User: The target is regulator of G-protein signaling 1 from Phasianidae, possibly just one domain, and the binder is a nanobody.

Target: MLVAGGQGVFREFLKSEFSEENIEFWLACEDYKKTKADHLHGKAERIYEEFVQSDAIKQINIDHQMREATAKRAQDPTHTSFDEAQRTVYILMERDSYPRFLKSKTYLNLLNQLQTNNSK

Starting nanobody: QVKLQESGGGLVQPGESLTLSCAVSVRDFSLYALGWYRQAPGKQREMVASIGQFGITDYLDSVKGRFTVSRDNTKNTVKLQMNSLKPEDTAIYYCNAFRYSPEGLYIYWGQGTQVTVSS

Co-folded model of the target and the binder:
């Protein structure tokens, strides 16, 4: 079931752990994949500036090698330019943030709400 | 319609083993995190084990070393191998599927399967 407002719940959880840049980058990459070819350059530039460059305000936690490779792919972008960085960021969230979220009172409350609806 | 169907529960003696299985009828199963939760009578539901999209697992401390979660993306199943069962493992066990997406959270859970470990 698609949970209305569920994005906000997970994002607020990550915000409380000072990690929301990872999910924001992941979402931007999902939108980027759906972008028409003639708009890729503009979106790639915005993603690079916001999340990837060395002085980005919302800099994602990727290593220097991945950052440099992603920078090059953003200069001559294709629909797959951010795929490796996006996968790396998702793995970081799966290792660190997802286990804590799935055990959290926040997530258990969401499950209880769904259980109540299913039981009716 | 999405369905999560648990199977493999039952009544066992302490020290015995059970394998729970959950068939998950979602599109793009490989994009889901999967997990097992349990609820004993009068207690709150707790996460027992989880396995992410990339195979990273996590466990409740009291089941580490005894329980193993696994997934099969070709059969759309998640399994929980439960070894060295104890009376405190008695609960209804629920399968859970979770996916974050641009549209929101996709959350599914099953009706549960009873596991009873006799005292």
């Amino acid at each position: 079931m698609l949970v209305a407002g569920g994005q906000g719940v997970f994002r607020e959880f990550l915000k409380s752990e000072f990690s929301e840049e990872n999910i924001e980058f992941w979402l931007a990459c999902e939108d980027y994949k759906k972008t028409k070819a003639d708009h890729l350059h503009g979106k790639a530039e915005r993603i690079y500036e916001e999340f990837v460059q060395s002085d980005a305000i919302k800099q994602i936690n990727i290593d220097h090698q991945m950052r440099e490779a992603t920078a090059k792919r953003a200069q001559d972008p294709t629909h797959t330019s951010f795929d490796e960085a996006q996968r790396t960021v998702y793995i970081l969230m799966e290792r660190d943030s997802y286990p804590r979220f799935l055990k959290s009172k926040t997530y258990l409350n969401l499950l209880n709400q769904l259980q109540t609806n299913n039981s009716k | 319609q999405v369905k999560l169907q648990e199977s493999g529960g039952g009544l066992v003696q302490p020290g015995e083993s059970l394998t729970l299985s959950c068939a998950v009828s979602v599109r793009d199963f490989s994009l889901y995190a999967l997990g097992w939760y349990r609820q004993a009578p009068g207690k709150q539901r707790e996460m027992v084990a989880s396995i992410g999209q990339f195979g990273i697992t996590d466990y409740l401390d009291s089941v580490k070393g005894r329980f193993t979660v696994s997934r099969d993306n070709t059969k759309n199943t998640v399994k929980l191998q439960m070894n060295s069962l104890k009376p405190e493992d008695t609960a209804i066990y629920y399968c859970n599927a979770f996916r974050y997406s641009p549209e929101g959270l996709y959350i599914y859970w099953g009706q549960g399967t009873q596991v009873t470990v006799s005292s």

Where do they meet?

Reply: The site is mostly helical. The nanobody's CDR2 loop sits around target E94, while CDR3 runs along the target's N-terminus and reaches hydrophobic residues such as target W26, F101 and Y107. Numbering is sequential along each chain, with no antibody scheme. All structures and binding effects here are model predictions, so experiments might show otherwise.

User: Take the best design so far as the template each time. How does G52A in CDR2 change binding?

Reply: It sharply erodes predicted binding. Alanine, like glycine, only grazes target E94, but binder Q53 and F54 lose their packing against target Y90, and F54 also leaves target R87. The added methyl may distort the loop.

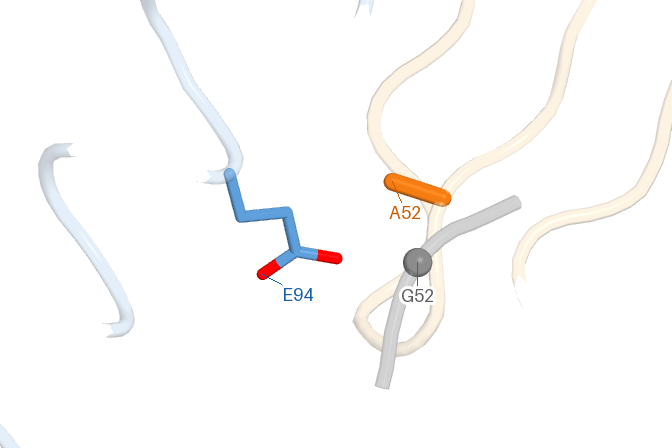
G52A beside target E94, with the old side chain gray, the new one orange and target residues blue. Each close-up shows one of several predicted models, with close polar atoms joined by dashes; some don't hold up in repeat predictions, and the text doesn't count them.

User: How does Y100Q in CDR3 alter recognition?

Reply: Predicted recognition improves, and this variant becomes the template. Tyrosine lies against target Q7, F10, I23, W26 and L27; glutamine keeps only I23 and W26. However, binder L105 now reaches target Q7 and F101, so the slimmer side chain may let the loop settle better.

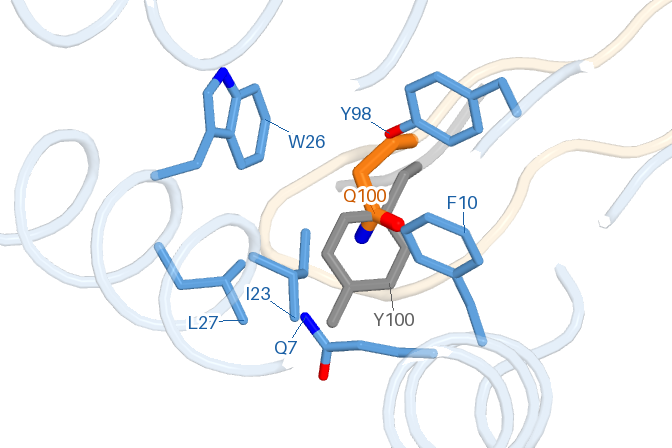
Y100Q among target Q7, F10, I23, W26, L27 and Y98.

User: Can the CDR3 variant L105P out-bind the template?

Reply: No, it is predicted to fall far short. Leucine contacts target G6, Q7 and F101, and its backbone hydrogen-bonds to that of target V3. Proline loses these, and binder I107 and Y108 lose their hydrogen bonds to target M1. Being rigid and lacking a backbone NH, proline probably disrupts the pairing of the chains.

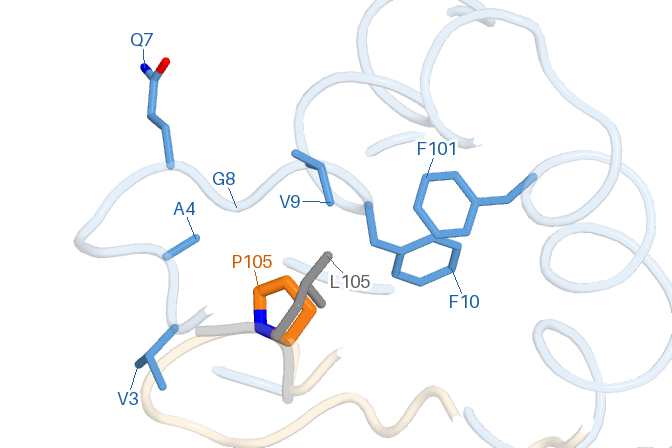
L105P with target V3, A4, Q7, G8, V9, F10 and F101.

User: Is binding gained or reduced with P102K in CDR3?

Reply: Greatly reduced, the predictions say. Proline rests against target E30, and its backbone hydrogen-bonds to target Q7. The lysine variant cannot be placed reliably, so its contacts are unknown. Proline's stiffness may help shape the loop.

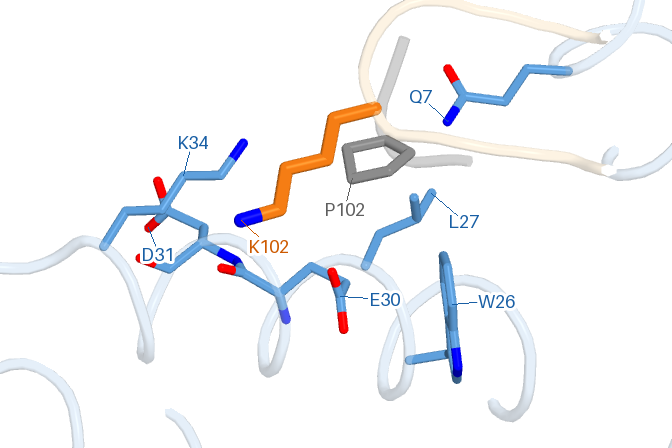
P102K laid onto the template's pose, near target Q7, W26, E30 and K34.

User: Does F54A in CDR2 strengthen the nanobody's hold?

Reply: No, predicted binding stays roughly where it was, and the template keeps F54. Alanine retains the backbone hydrogen bond to target E94 but gives up the ring's packing against target R87, Y90, I91 and E94. New contacts from binder Q100 and L105 to target F10 may compensate.

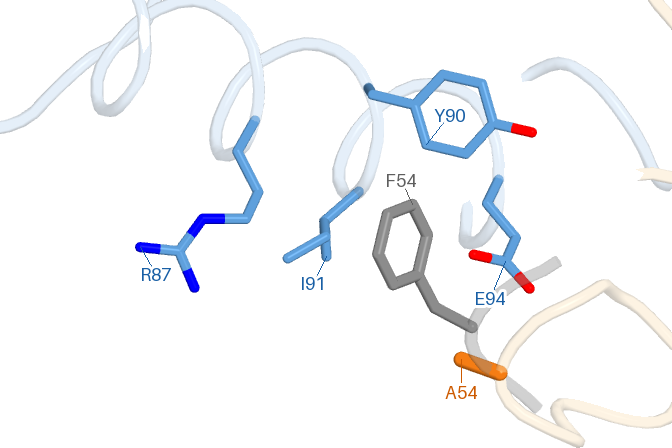
F54A facing target R87, Y90, I91 and E94.

User: Is G52S affinity-enhancing, affinity-reducing or neutral?

Reply: Affinity-reducing, as modelled. Unlike glycine, serine packs against target E94 and hydrogen-bonds to it, but binder G55 and I56 lose their backbone bonds to that glutamate. The new bond seems a poor trade.

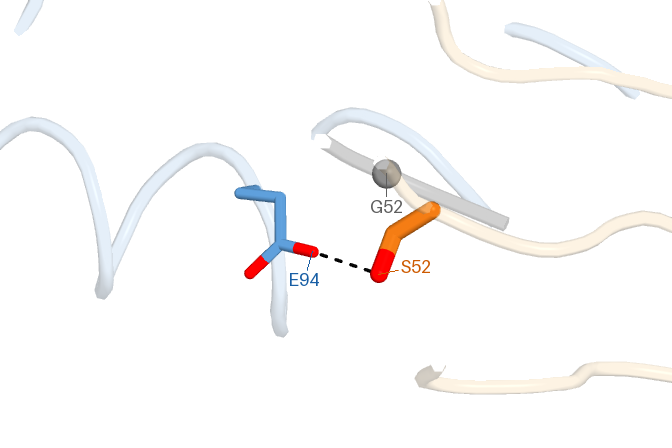
G52S next to target E94.

User: Explain briefly how Y106E in CDR3 changes binding.

Reply: It erodes predicted binding. Tyrosine leans on target L2, whereas glutamate only brushes target M1 and L2, and binder Y108 loses its hydrogen bond to target M1. Tyrosine probably fits this nonpolar stretch better.

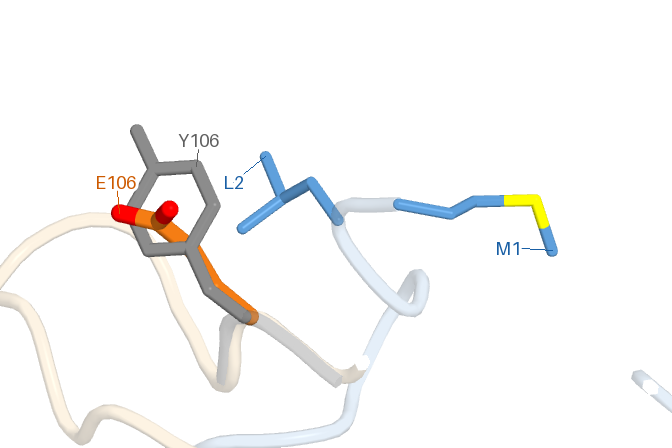
Y106E beside target M1 and L2.

User: How does G52R alter recognition?

Reply: Predicted recognition worsens greatly. Glycine sits just within reach of target E94, but with arginine no dependable arrangement emerges. Although the charges are complementary, the loop may be unable to accommodate the side chain.

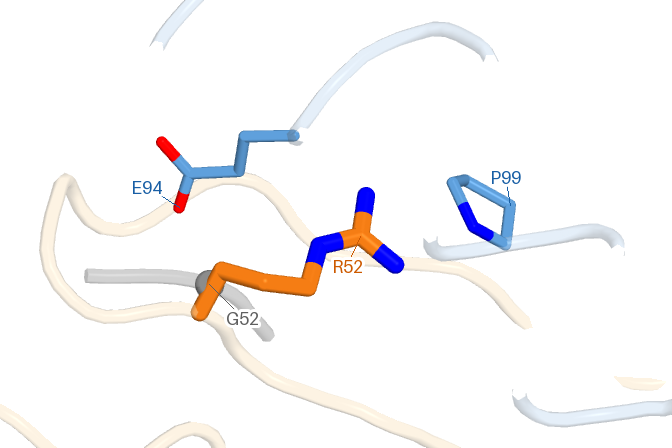
G52R with target E94 and P99.

User: Can the F54Y variant out-bind the template?

Reply: Yes, by a wide predicted margin, so the template now carries F54Y and Y100Q. Tyrosine makes the same contacts as phenylalanine with target R87, Y90, I91 and E94. Elsewhere, binder Q100 replaces P102 in hydrogen-bonding to target Q7, and binder Y106 reaches target M1. The hydroxyl may suit the partly charged surroundings, but the contacts do not explain so large a gain.

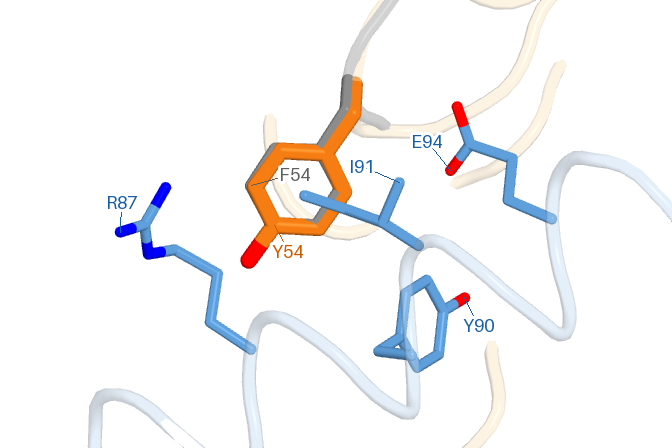
F54Y facing target R87, Y90, I91 and E94.

User: Is binding gained or reduced with N96D in CDR3?

Reply: Reduced, by prediction. Both residues touch and hydrogen-bond to target Y107, but other contacts slip, including binder I107 against target L110. A negative charge may be costly beside this hydrophobic patch.

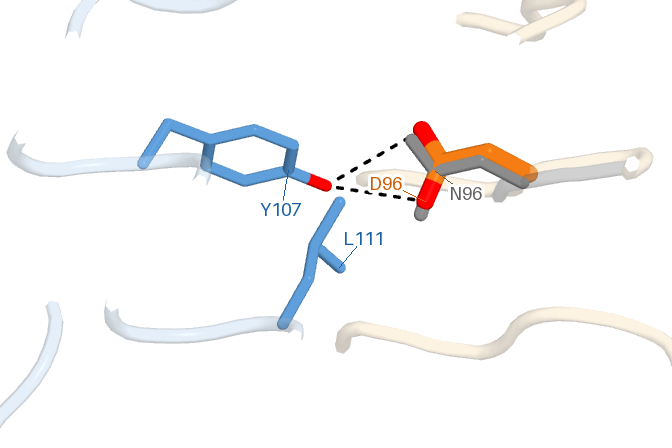
N96D near target Y107 and L111.

User: Does Y106F strengthen the hold?

Reply: No, computed binding gets weaker. Tyrosine lies against target M1 and L2, while phenylalanine only skims L2. The substitution removes just the hydroxyl, which may therefore help position the ring.

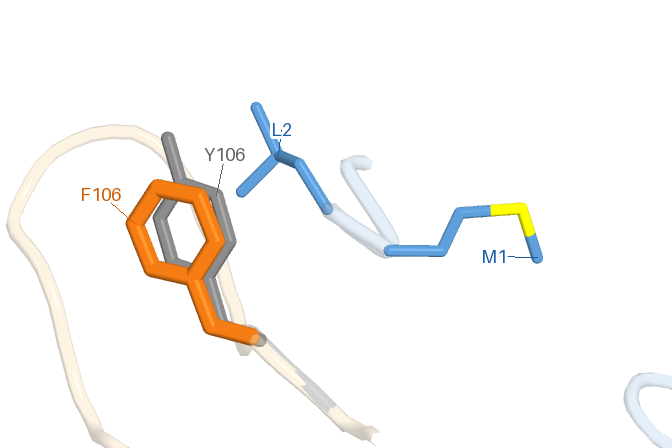
Y106F alongside target M1 and L2.

User: How would you classify Y108G, in CDR3?

Reply: As affinity-reducing, in the predictions. Tyrosine packs against target M1 and hydrogen-bonds to its backbone; glycine makes no lasting contact. Binder Y106 also loses target M1, suggesting that the two tyrosines hold the N-terminus together.

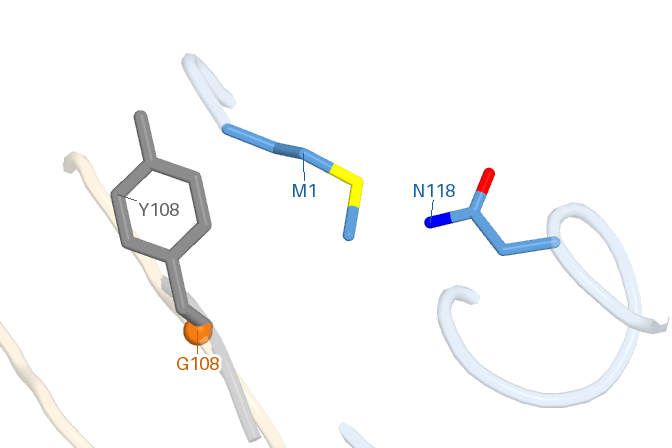
Y108G with target M1 and N118.

User: How does G55D in CDR2 change binding?

Reply: It erodes modelled binding. Glycine's backbone hydrogen bond to target E94 disappears, and aspartate hardly reaches that residue. Charge repulsion or a strained turn could be responsible.

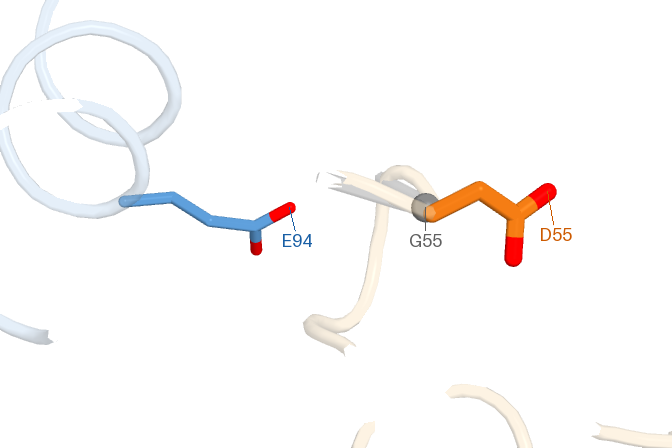
G55D beside target E94.

User: What does Y106R do to recognition?

Reply: Predicted recognition worsens. Arginine keeps tyrosine's contact with target L2 but loses target M1. Its long, charged chain seems an incomplete substitute for the phenol ring.

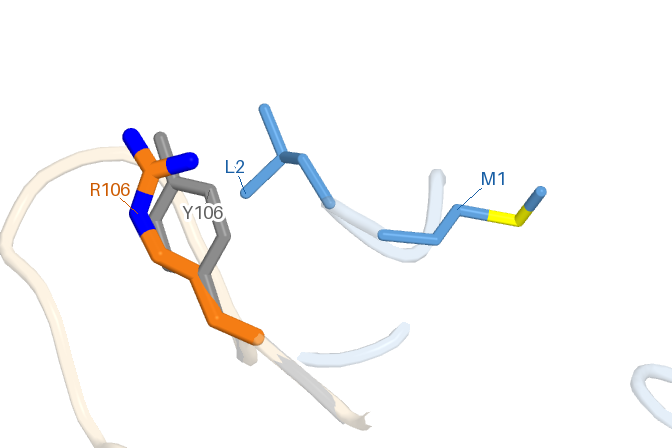
Y106R next to target M1 and L2.

User: Can the CDR3 variant G104F out-bind the template?

Reply: No, it is expected to fall far short. Glycine lightly touches target L2 and Q7. Phenylalanine finds no stable partner, and binder Q100 loses target Q7, I23 and W26, so the substitution probably reshapes the loop.

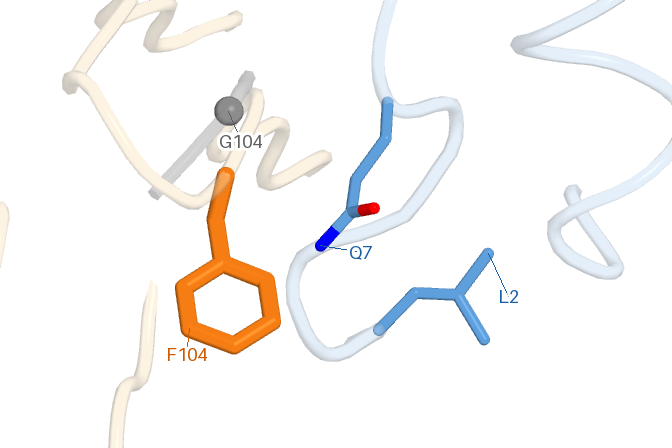
G104F near target L2 and Q7.

User: Is binding gained or reduced with G52D?

Reply: Predicted binding is greatly reduced. Glycine grazes target E94, while this variant has no trustworthy placement. Repulsion may contribute, but alanine, serine and arginine also fare worse, pointing to a need for glycine's size or flexibility.

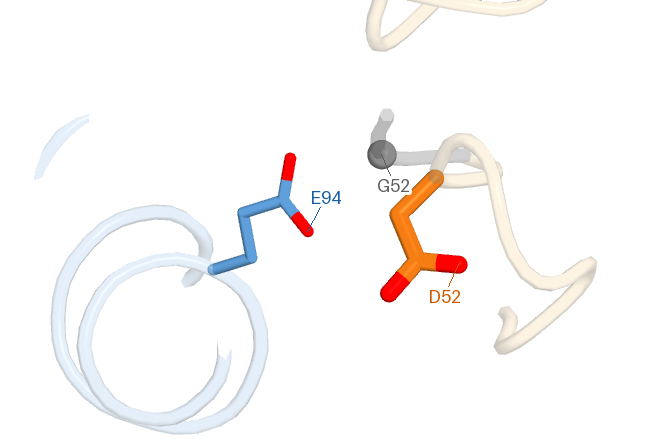
G52D alongside target E94.

User: Which design is best overall?

Reply: The one carrying F54Y and Y100Q. It is predicted to bind far better than the starting nanobody, and its interface is modelled with confidence.

Sequence: QVKLQESGGGLVQPGESLTLSCAVSVRDFSLYALGWYRQAPGKQREMVASIGQYGITDYLDSVKGRFTVSRDNTKNTVKLQMNSLKPEDTAIYYCNAFRQSPEGLYIYWGQGTQVTVSS

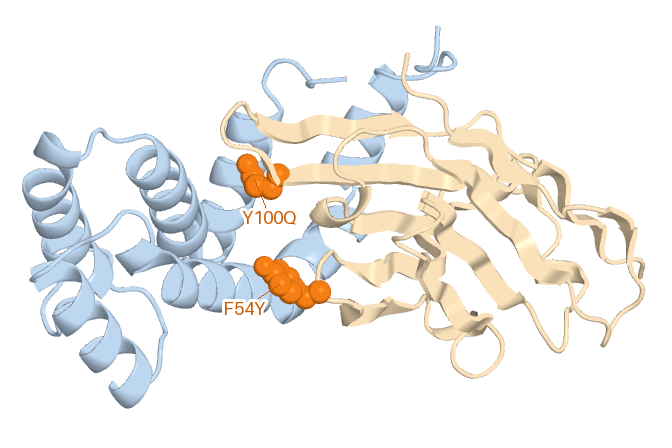
The whole complex, with the target pale blue, the binder pale orange and the side chains of binder Y54 and Q100 as orange spheres.

User: What does this target want from a binder?

Reply: The predictions favor a CDR2 whose backbone, from binder positions 53 to 56, hydrogen-bonds to target E94, with glycines at 52 and 55 and tyrosine at 54.

In CDR3, they favor glutamine over tyrosine at 100, where its amide ends up hydrogen-bonding to target Q7 and Y98. Binder L105 and I107 provide hydrophobic packing and backbone pairing with target V3 and M1, while binder Y106 and Y108 cover the N-terminus. Binder Y37 and F98 also meet the hydrophobic patch around target Y107, and binder D58 forms a salt bridge with target K103, though no variant tests these three.

In the binder, the predictions argue against adding side chains at 52, 55 or 104, putting lysine in place of P102, introducing proline at 105 or negative charge at 96, and replacing the tyrosines at 106 and 108.